The target is an ArnR1-like winged helix-turn-helix domain-containing protein from Planctomycetaceae.

Target sequence: MTDCMTDITAPRRLDDSSRRLLEAYAASTAVLLATNPEHDGRIDRLHDVDGLTDDELPMLHGQLLAAGLIEFDLNDRDGGVYSITSEGKRLLSKTSEAESESDAA

Starting nanobody, numbered sequentially along the chain: DVQLVESGGGSVQAGGSLRLSCAASGRTSGLSHMAWFRQAPGKEREFVVAIRVSDGRTSYADSVKGRFTISVDNAKDTVYLQMNSLKPEDTAVYYCAALKRDPSYGVLYFYWGLGTQVTVSS

Modelled complex:
């Protein structure tokens, strides 16, 4: 009885609010990289996301950071910068796949 | 504080054309980029094209290069997507997006439109 060197955790579904914030980071990064090839993928903190209030944003950022879906870097600029991680991008793709399989029952 | 309203979606046969519009309203000063994304059923929302407002620089996903063209009417805060030579794989909900910067507070604003359906029949 070994864990097979793999932590087999059922894929976590983000709640709707966390997913919306993660999607916004992914989309913002894609736009900036597309129009500036020298951009390093680190972007200012997102403020306005459909369906989220300013009061929710600190908790949601904390949840994404704790899950390793975004990273924070306190640099020379006020407020620091954020980056979506490979795990964050993969989670968004995995959720889409789960939705397409949801009618298997 | 910024609202995006898409229009122009519909159904066409493969090889056909559609033109999507996205009108931005509200507090649009500071908009730095406008973009189109799309989402087919069971897939993640994917990048299609972006334009940087300051200089008009554009970038297209490889799958649409040569067929899709973005343009901007700065006087009306409106972006257009001309879609030619449409293929069944272009079937998706198309979302307008806008990026707004506020460097004074170190924040970035990202806005989605509501989406418009494009269906391409073979």
């Amino acid at each position: 009885m070994t864990d097979c060197m793999t932590d087999i955790t059922a894929p976590r579904r983000l709640d709707d609010s966390s997913r919306r914030l993660l999607e916004a980071y992914a989309a913002s990064t894609a736009v900036l990289l597309a129009t500036n090839p020298e951009h390093d993928g680190r972007i200012d903190r997102l403020h306005d996301v459909d369906g989220l209030t300013d009061d929710e944003l600190p908790m949601l950022h904390g949840q994404l950071l704790a899950a390793g879906l975004i990273e924070f870097d306190l640099n020379d600029r006020d407020g620091g910068v954020y980056s979506i991680t490979s795990e964050g991008k993969r989670l968004l793709s995995k959720t889409s796949e789960a939705e397409s399989e949801s009618d298997a029952a | 504080d910024v609202q995006l309203v898409e229009s122009g979606g519909g159904s066409v046969q493969a090889g056909g054309s559609l033109r999507l519009s996205c009108a931005a309203s509200g507090r649009t000063s500071g908009l730095s980029h406008m973009a189109w994304f799309r989402q087919a059923p069971g897939k993640e929302r994917e990048f299609v094209v972006a334009i940087r407002v300051s200089d008009g620089r554009t970038s297209y996903a490889d799958s649409v290069k040569g067929r899709f063209t973005i343009s901007v009417d700065n006087a009306k805060d409106t972006v257009y997507l001309q879609m030619n030579s449409l293929k069944p794989e272009d079937t998706a909900v198309y979302y307008c997006a806008a990026l707004k910067r506020d460097p004074s507070y170190g924040v970035l604003y990202f806005y989605w439109g509501l989406g418009t359906q494009v269906t391409v029949s073979s």

All structures and binding outcomes here are computed predictions, with no affinity measurements behind them.

The first mutant carries L99H and Y111R in CDR3, where Leu99 rests on target Leu32 and Tyr111 on target Asp48. It ranks lower than the starting design, which remains the running best. His99 adds a hydrogen bond to target Ser28, and Arg111 forms salt bridges with target Asp48 and Asp50. A polar ring beside Leu32 may cost more than these bonds return.

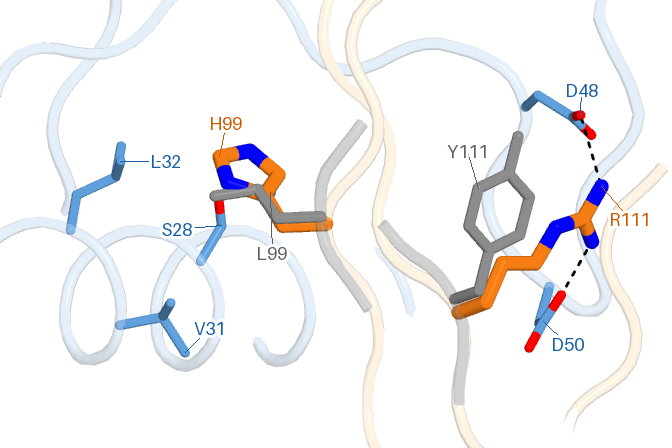
L99H and Y111R, with old side chains gray, new ones orange and target Ser28, Leu32, Asp48 and Asp50 blue. Throughout, dashed lines are the polar contacts of just the one model drawn; some don't hold up in repeat predictions, and the text doesn't count them.

Y111R is next paired with L108T. Leu108 lies against target Ile43, Asp44 and Leu46, with its backbone bonded to Arg45 and His47. Predicted affinity rises, and this becomes the running best. Thr108 preserves those contacts, while Arg111 again reaches both aspartates. Charge complementarity is a plausible explanation, although neither mutation is tested alone.

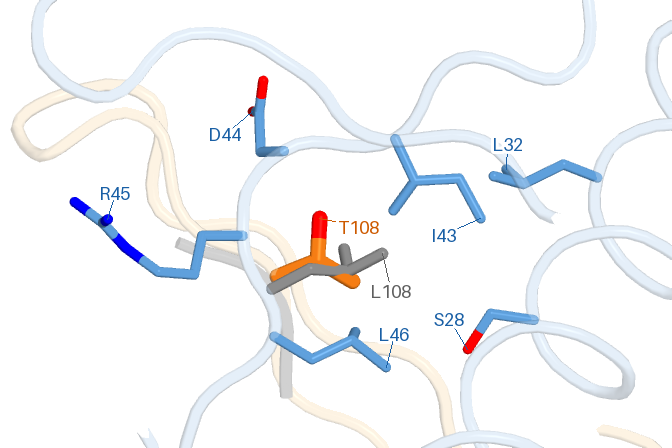
L108T near target Ile43, Asp44, Arg45 and Leu46.

F110E and R111K alter the CDR3 ring that sits on target Ala27 and Ser28, and the arginine just acquired. The mutant ranks far lower, and no reliable pose emerges. Placing a carboxylate against a helix face near acidic residues is probably more disruptive than exchanging one positive side chain for another.

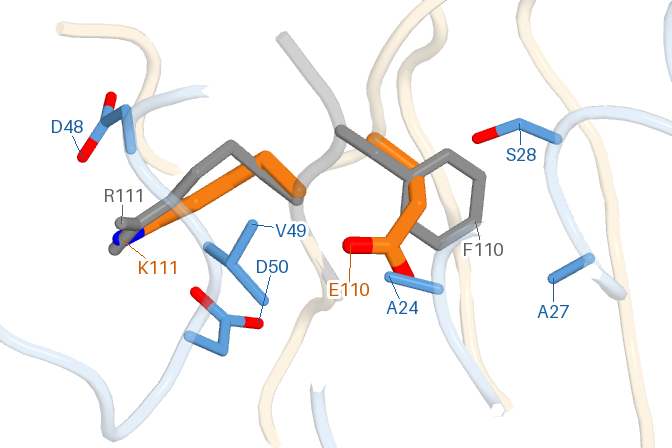
F110E and R111K, overlaid on the earlier pose, near target Ala27, Ser28, Asp48 and Asp50.

V107P replaces a CDR3 valine touching target His47, while F110L shrinks Phe110. Predicted affinity falls sharply. Pro107 turns to target Leu32, Leu110 moves to Ala24, and binder Thr108 loses its backbone bond to target Arg45. Both mutations may disturb how the loop is seated.

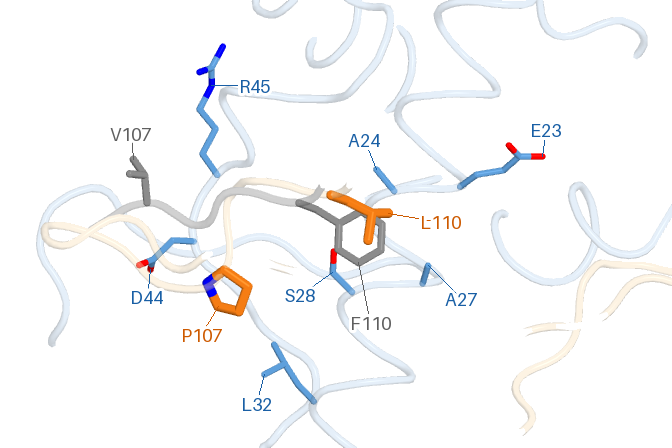
V107P and F110L near target Ala24, Ala27, Ser28, Leu32 and Arg45.

In CDR2, A50H enlarges a residue that grazes target Val31 and Thr35, and R57S shortens one lying on Pro37. This mutant ranks far lower and cannot be placed with confidence. Histidine may be too bulky so near the helix, though the shortened residue 57 could also contribute.

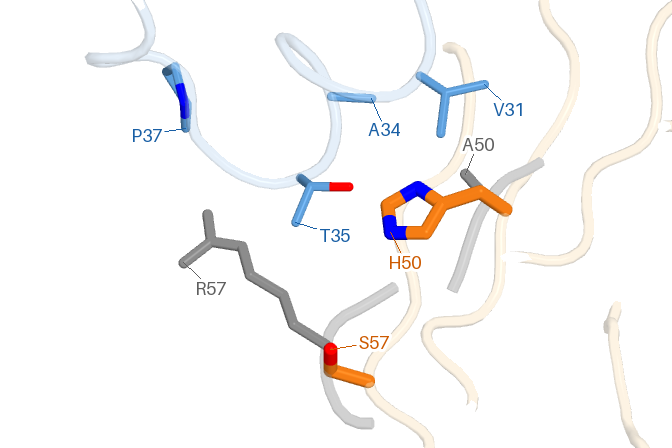
A50H and R57S near target Val31, Thr35 and Pro37.

F110L returns with Y109P, which removes a CDR3 tyrosine contacting target His47 and Asp48. A large fall in predicted affinity follows. Pro109 meets target Asp48 and Val49, and Leu110 reaches Ala27, Ser28 and Val31, but the pose shifts and framework Phe47 leaves Val31. Proline's constrained backbone, the missing rings, or both may be responsible.

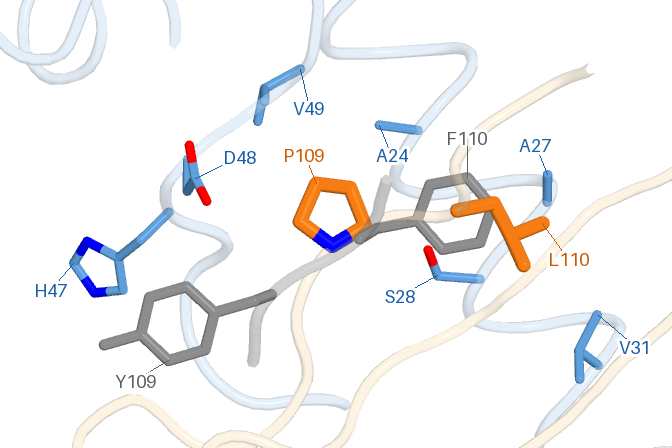
Y109P and F110L near target Ala27, Ser28, Val31, Asp48 and Val49.

Y109R changes the same tyrosine, and S59D replaces a CDR2 serine hydrogen-bonded to the backbone of target Ala34. The pair ranks far below the running best. Asp59 loses that bond, and Arg109 touches target Asp48 without forming a salt bridge. Both new charges may therefore lie at the interface uncompensated.

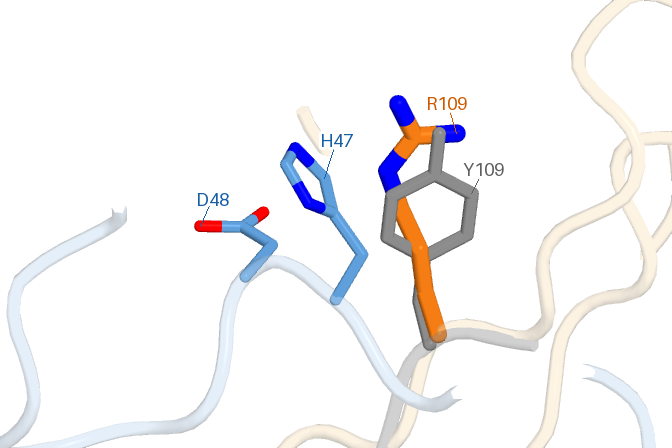
Y109R near target His47 and Asp48.

V107R and Y109S change the CDR3 valine and tyrosine that both contact target His47. Predicted affinity rises, making this the running best. Arg107 stays on His47, and Ser109 hydrogen-bonds to target Asp48. Binder Thr108 leaves target Ile43 but gains hydrogen bonds to Asp44 and His47, while Phe110 regains a backbone bond to Asp48. The loops appear to pair more closely, perhaps helped by the smaller residue 109.

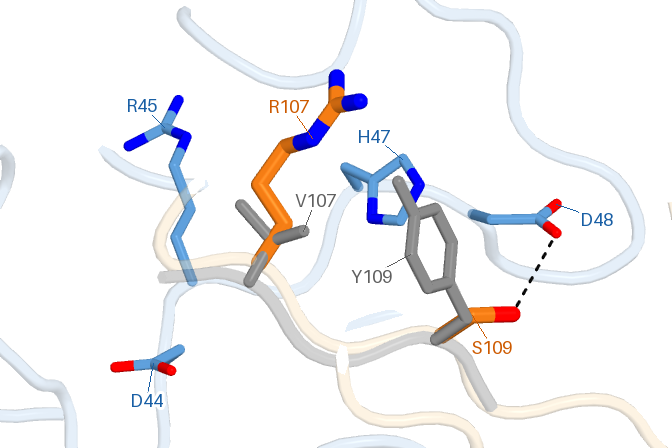
V107R and Y109S near target Asp44, His47 and Asp48.

G106E adds a side chain where CDR3 skims target Asp44 and Arg45, and F110E again removes the ring from target Ala27 and Ser28. The mutant ranks much lower. Glu106 sits near the like charge of Asp44, and Glu110 bonds to Ser28 but loses the backbone link to target Asp48. Repulsion and lost packing probably combine.

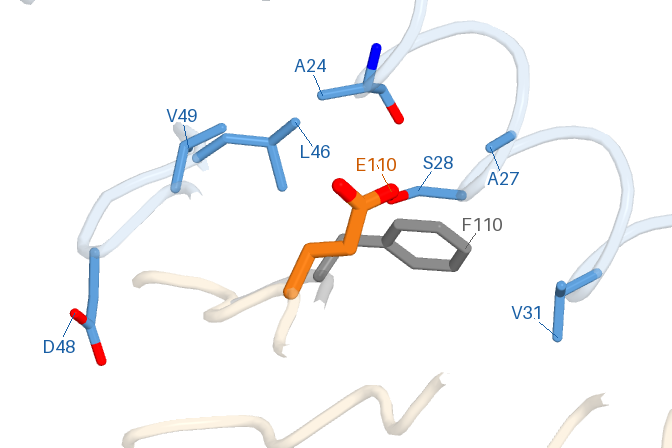
F110E near target Ala24, Ala27, Ser28 and Asp48.

S59G removes the serine bonded to target Ala34, and L99I reshapes a leucine now touching target Ser28 and Leu32. This mutant ranks higher and becomes the running best. Gly59 makes little contact, while Ile99 packs against target Ser28 and Val31. Binder His33, Phe47 and Ala50 gain contacts with target Leu32, Ala30 and Val31, respectively, suggesting that a snugger fit on the helix outweighs lost hydrogen bonding.

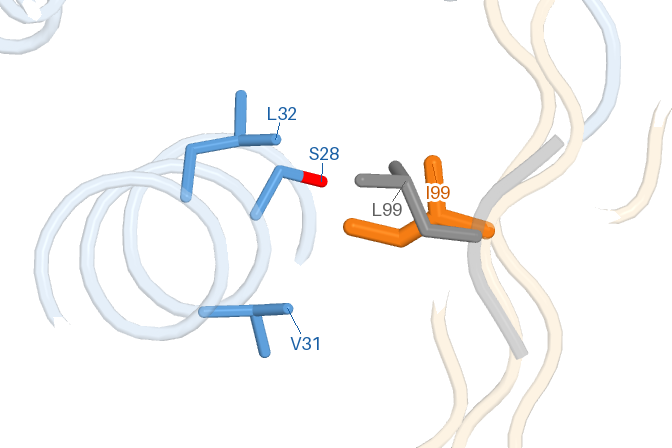
L99I near target Ser28, Val31 and Leu32.

G59P and I99M revisit the glycine near target Ala34 and the isoleucine on Ser28 and Val31. Predicted affinity falls. Pro59 packs on target Ala34 and Thr35, and Met99 extends to Leu32, but the contacts just gained by binder His33, Phe47 and Ala50 disappear. The new side chains may hold the helix away.

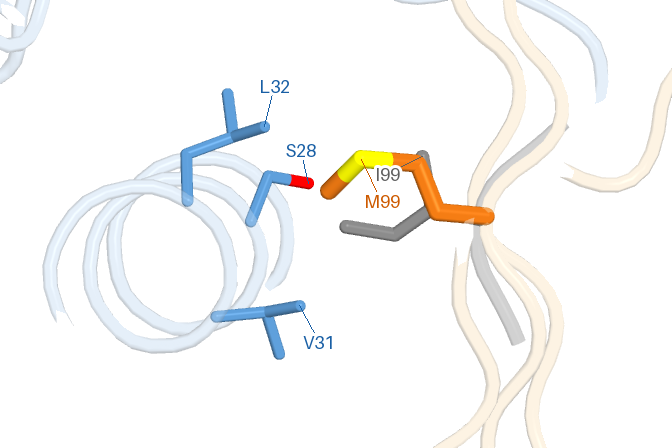
I99M near target Ser28, Val31 and Leu32.

R101K alters a CDR3 salt bridge to target Asp44, and G106Y places a ring at the glycine nearby. The rank is essentially unchanged, so the running best stands. Lys101 loses the bridge, while Tyr106 packs against and hydrogen-bonds to target Asp78. These effects may cancel, or both may be small.

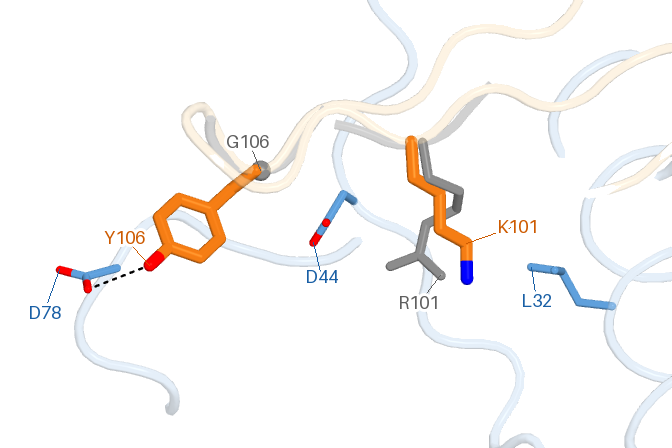
R101K and G106Y near target Leu32, Asp44 and Asp78.

R57S shortens an arginine now resting on target Thr35, while G59S restores the serine beside Ala34. The result ranks lower. Ser59 recovers its hydrogen bond, but Ser57 makes no stable contact, and binder Ala50 and Arg52 lose packing on the helix. That packing again seems to matter more than the bond.

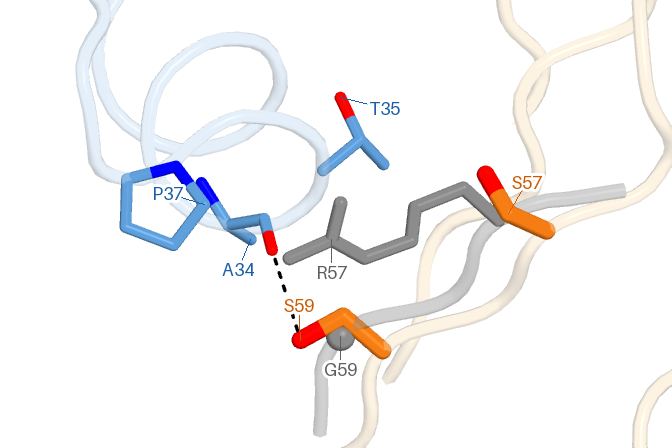
R57S and G59S near target Ala34, Thr35 and Pro37.

A50Q enlarges the alanine on target Val31, and R101Y replaces the arginine paired with target Asp44. Predicted affinity drops steeply. Gln50 touches target Val31, Ala34 and Thr35, bonding to the last, but binder His33 and Arg57 lose helix contacts. Tyr101 offers Asp44 only a hydrogen bond. Since R101K loses the salt bridge without an overall penalty, crowding at position 50 is the likelier cause, though unproven.

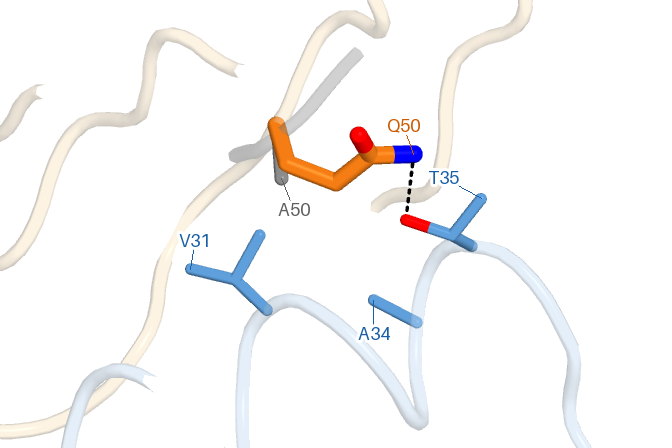
A50Q near target Val31, Ala34 and Thr35.

R52V and R57Y replace the CDR2 arginines lying on target Thr35. Predicted affinity holds about level, and the running best is retained. Both new residues still pack on Thr35, suggesting that contact matters more here than charge.

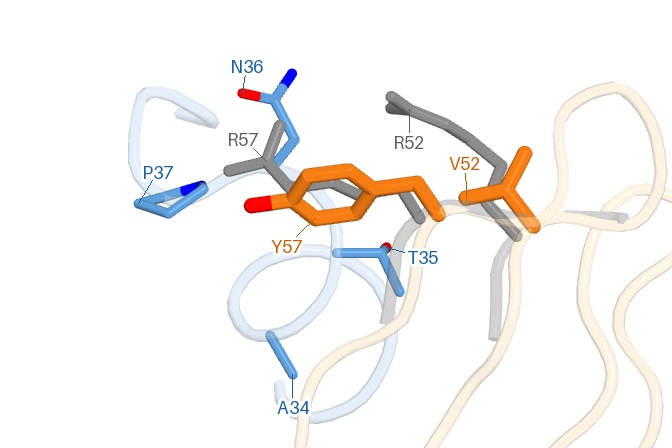
R52V and R57Y near target Thr35, Asn36 and Pro37.

R52K changes an arginine on target Thr35, and F110V trims the ring covering target Ala24, Ala27 and Ser28. The mutant ranks lower. Lys52 scarcely reaches Thr35, while Val110 keeps its backbone bond to target Asp48 but loses the helix packing. Valine is probably too short to fill the phenylalanine's place.

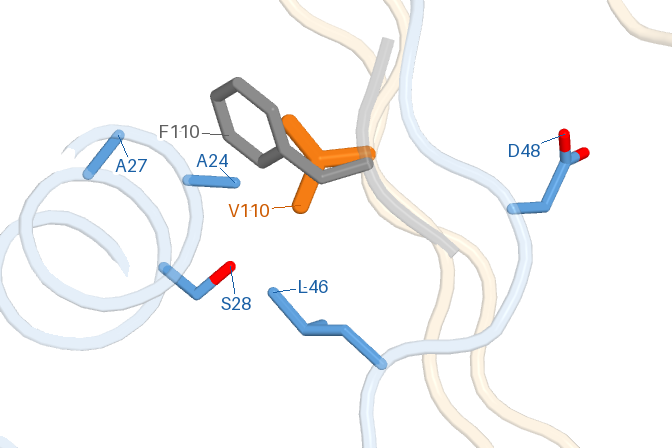
F110V near target Ala24, Ala27, Ser28 and Asp48.

G59A and G106K add side chains to the glycines near target Ala34 and Asp44, respectively. The rank hardly moves, and neither mutation is kept. Ala59 packs on target Ala34 and Thr35, and Lys106 forms a salt bridge with Asp44 and reaches Asp78 and Gly79. Helix contacts lost by binder Phe47, Arg52 and Arg57 may offset these gains.

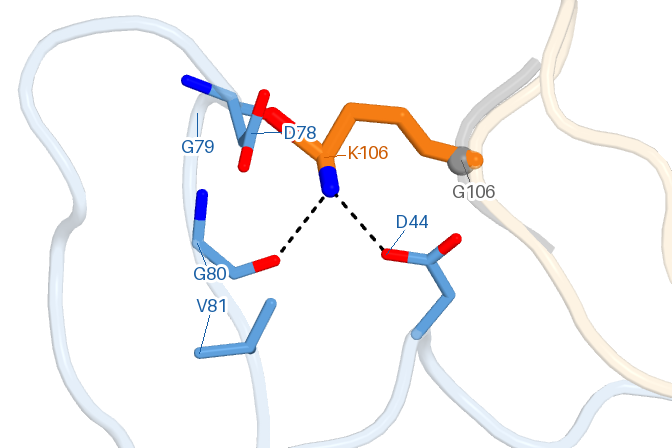
G106K near target Asp44, Asp78 and Gly79.

H33I replaces a CDR1 histidine that packs on target Val31, Leu32 and Thr35 and hydrogen-bonds to the last, while R107H changes the arginine on target His47. Predicted affinity falls. Ile33 retains Val31 and Leu32 but loses Thr35, and His107 stays on His47. The missing hydrogen bond or the reduced positive charge could account for the fall.

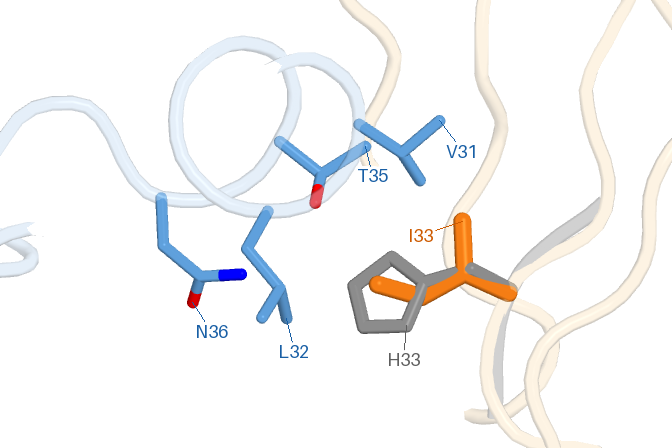
H33I near target Val31, Leu32 and Thr35.

The best design overall carries S59G, L99I, V107R, L108T, Y109S and Y111R. It ranks far higher than the start and has a confidently predicted interface.

Final sequence: DVQLVESGGGSVQAGGSLRLSCAASGRTSGLSHMAWFRQAPGKEREFVVAIRVSDGRTGYADSVKGRFTISVDNAKDTVYLQMNSLKPEDTAVYYCAAIKRDPSYGRTSFRWGLGTQVTVSS

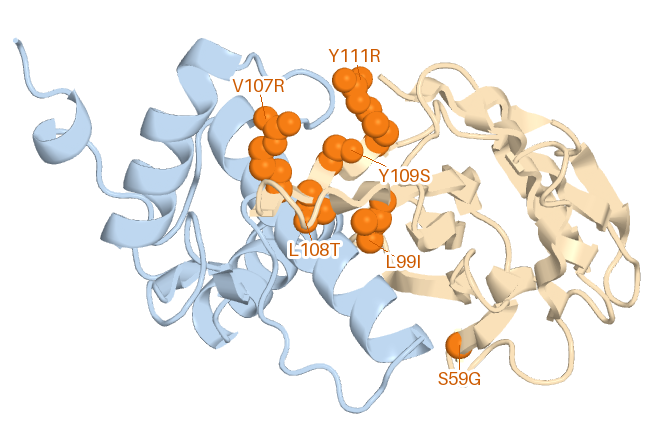
The final complex, with the target pale blue, the binder pale orange and the mutated side chains as orange spheres.

The predictions favor a binder that fits closely against the target helix from Ala24 to Thr35 while pairing with the acidic loop from Asp44 to Asp50. On the helix, they favor aromatic Phe110, branched Ile99, hydrogen-bonding His33 and small residues at binder positions 50 and 59, supported by framework Phe37, Phe47 and Trp112. Binder positions 52 and 57 need not be charged, but appear to benefit from reaching target Thr35.

Along the loop, the favored binder keeps its backbone bonds at positions 108 and 110, with small polar residues at 108 and 109 and arginines at 107 and 111. Positions 101 and 106 allow some variation. The predictions argue against acidic side chains at binder positions 59, 106 and 110, prolines at 59, 107 and 109, bulk at 50 and any replacement tried for Phe110, although each was assessed alongside a second mutation.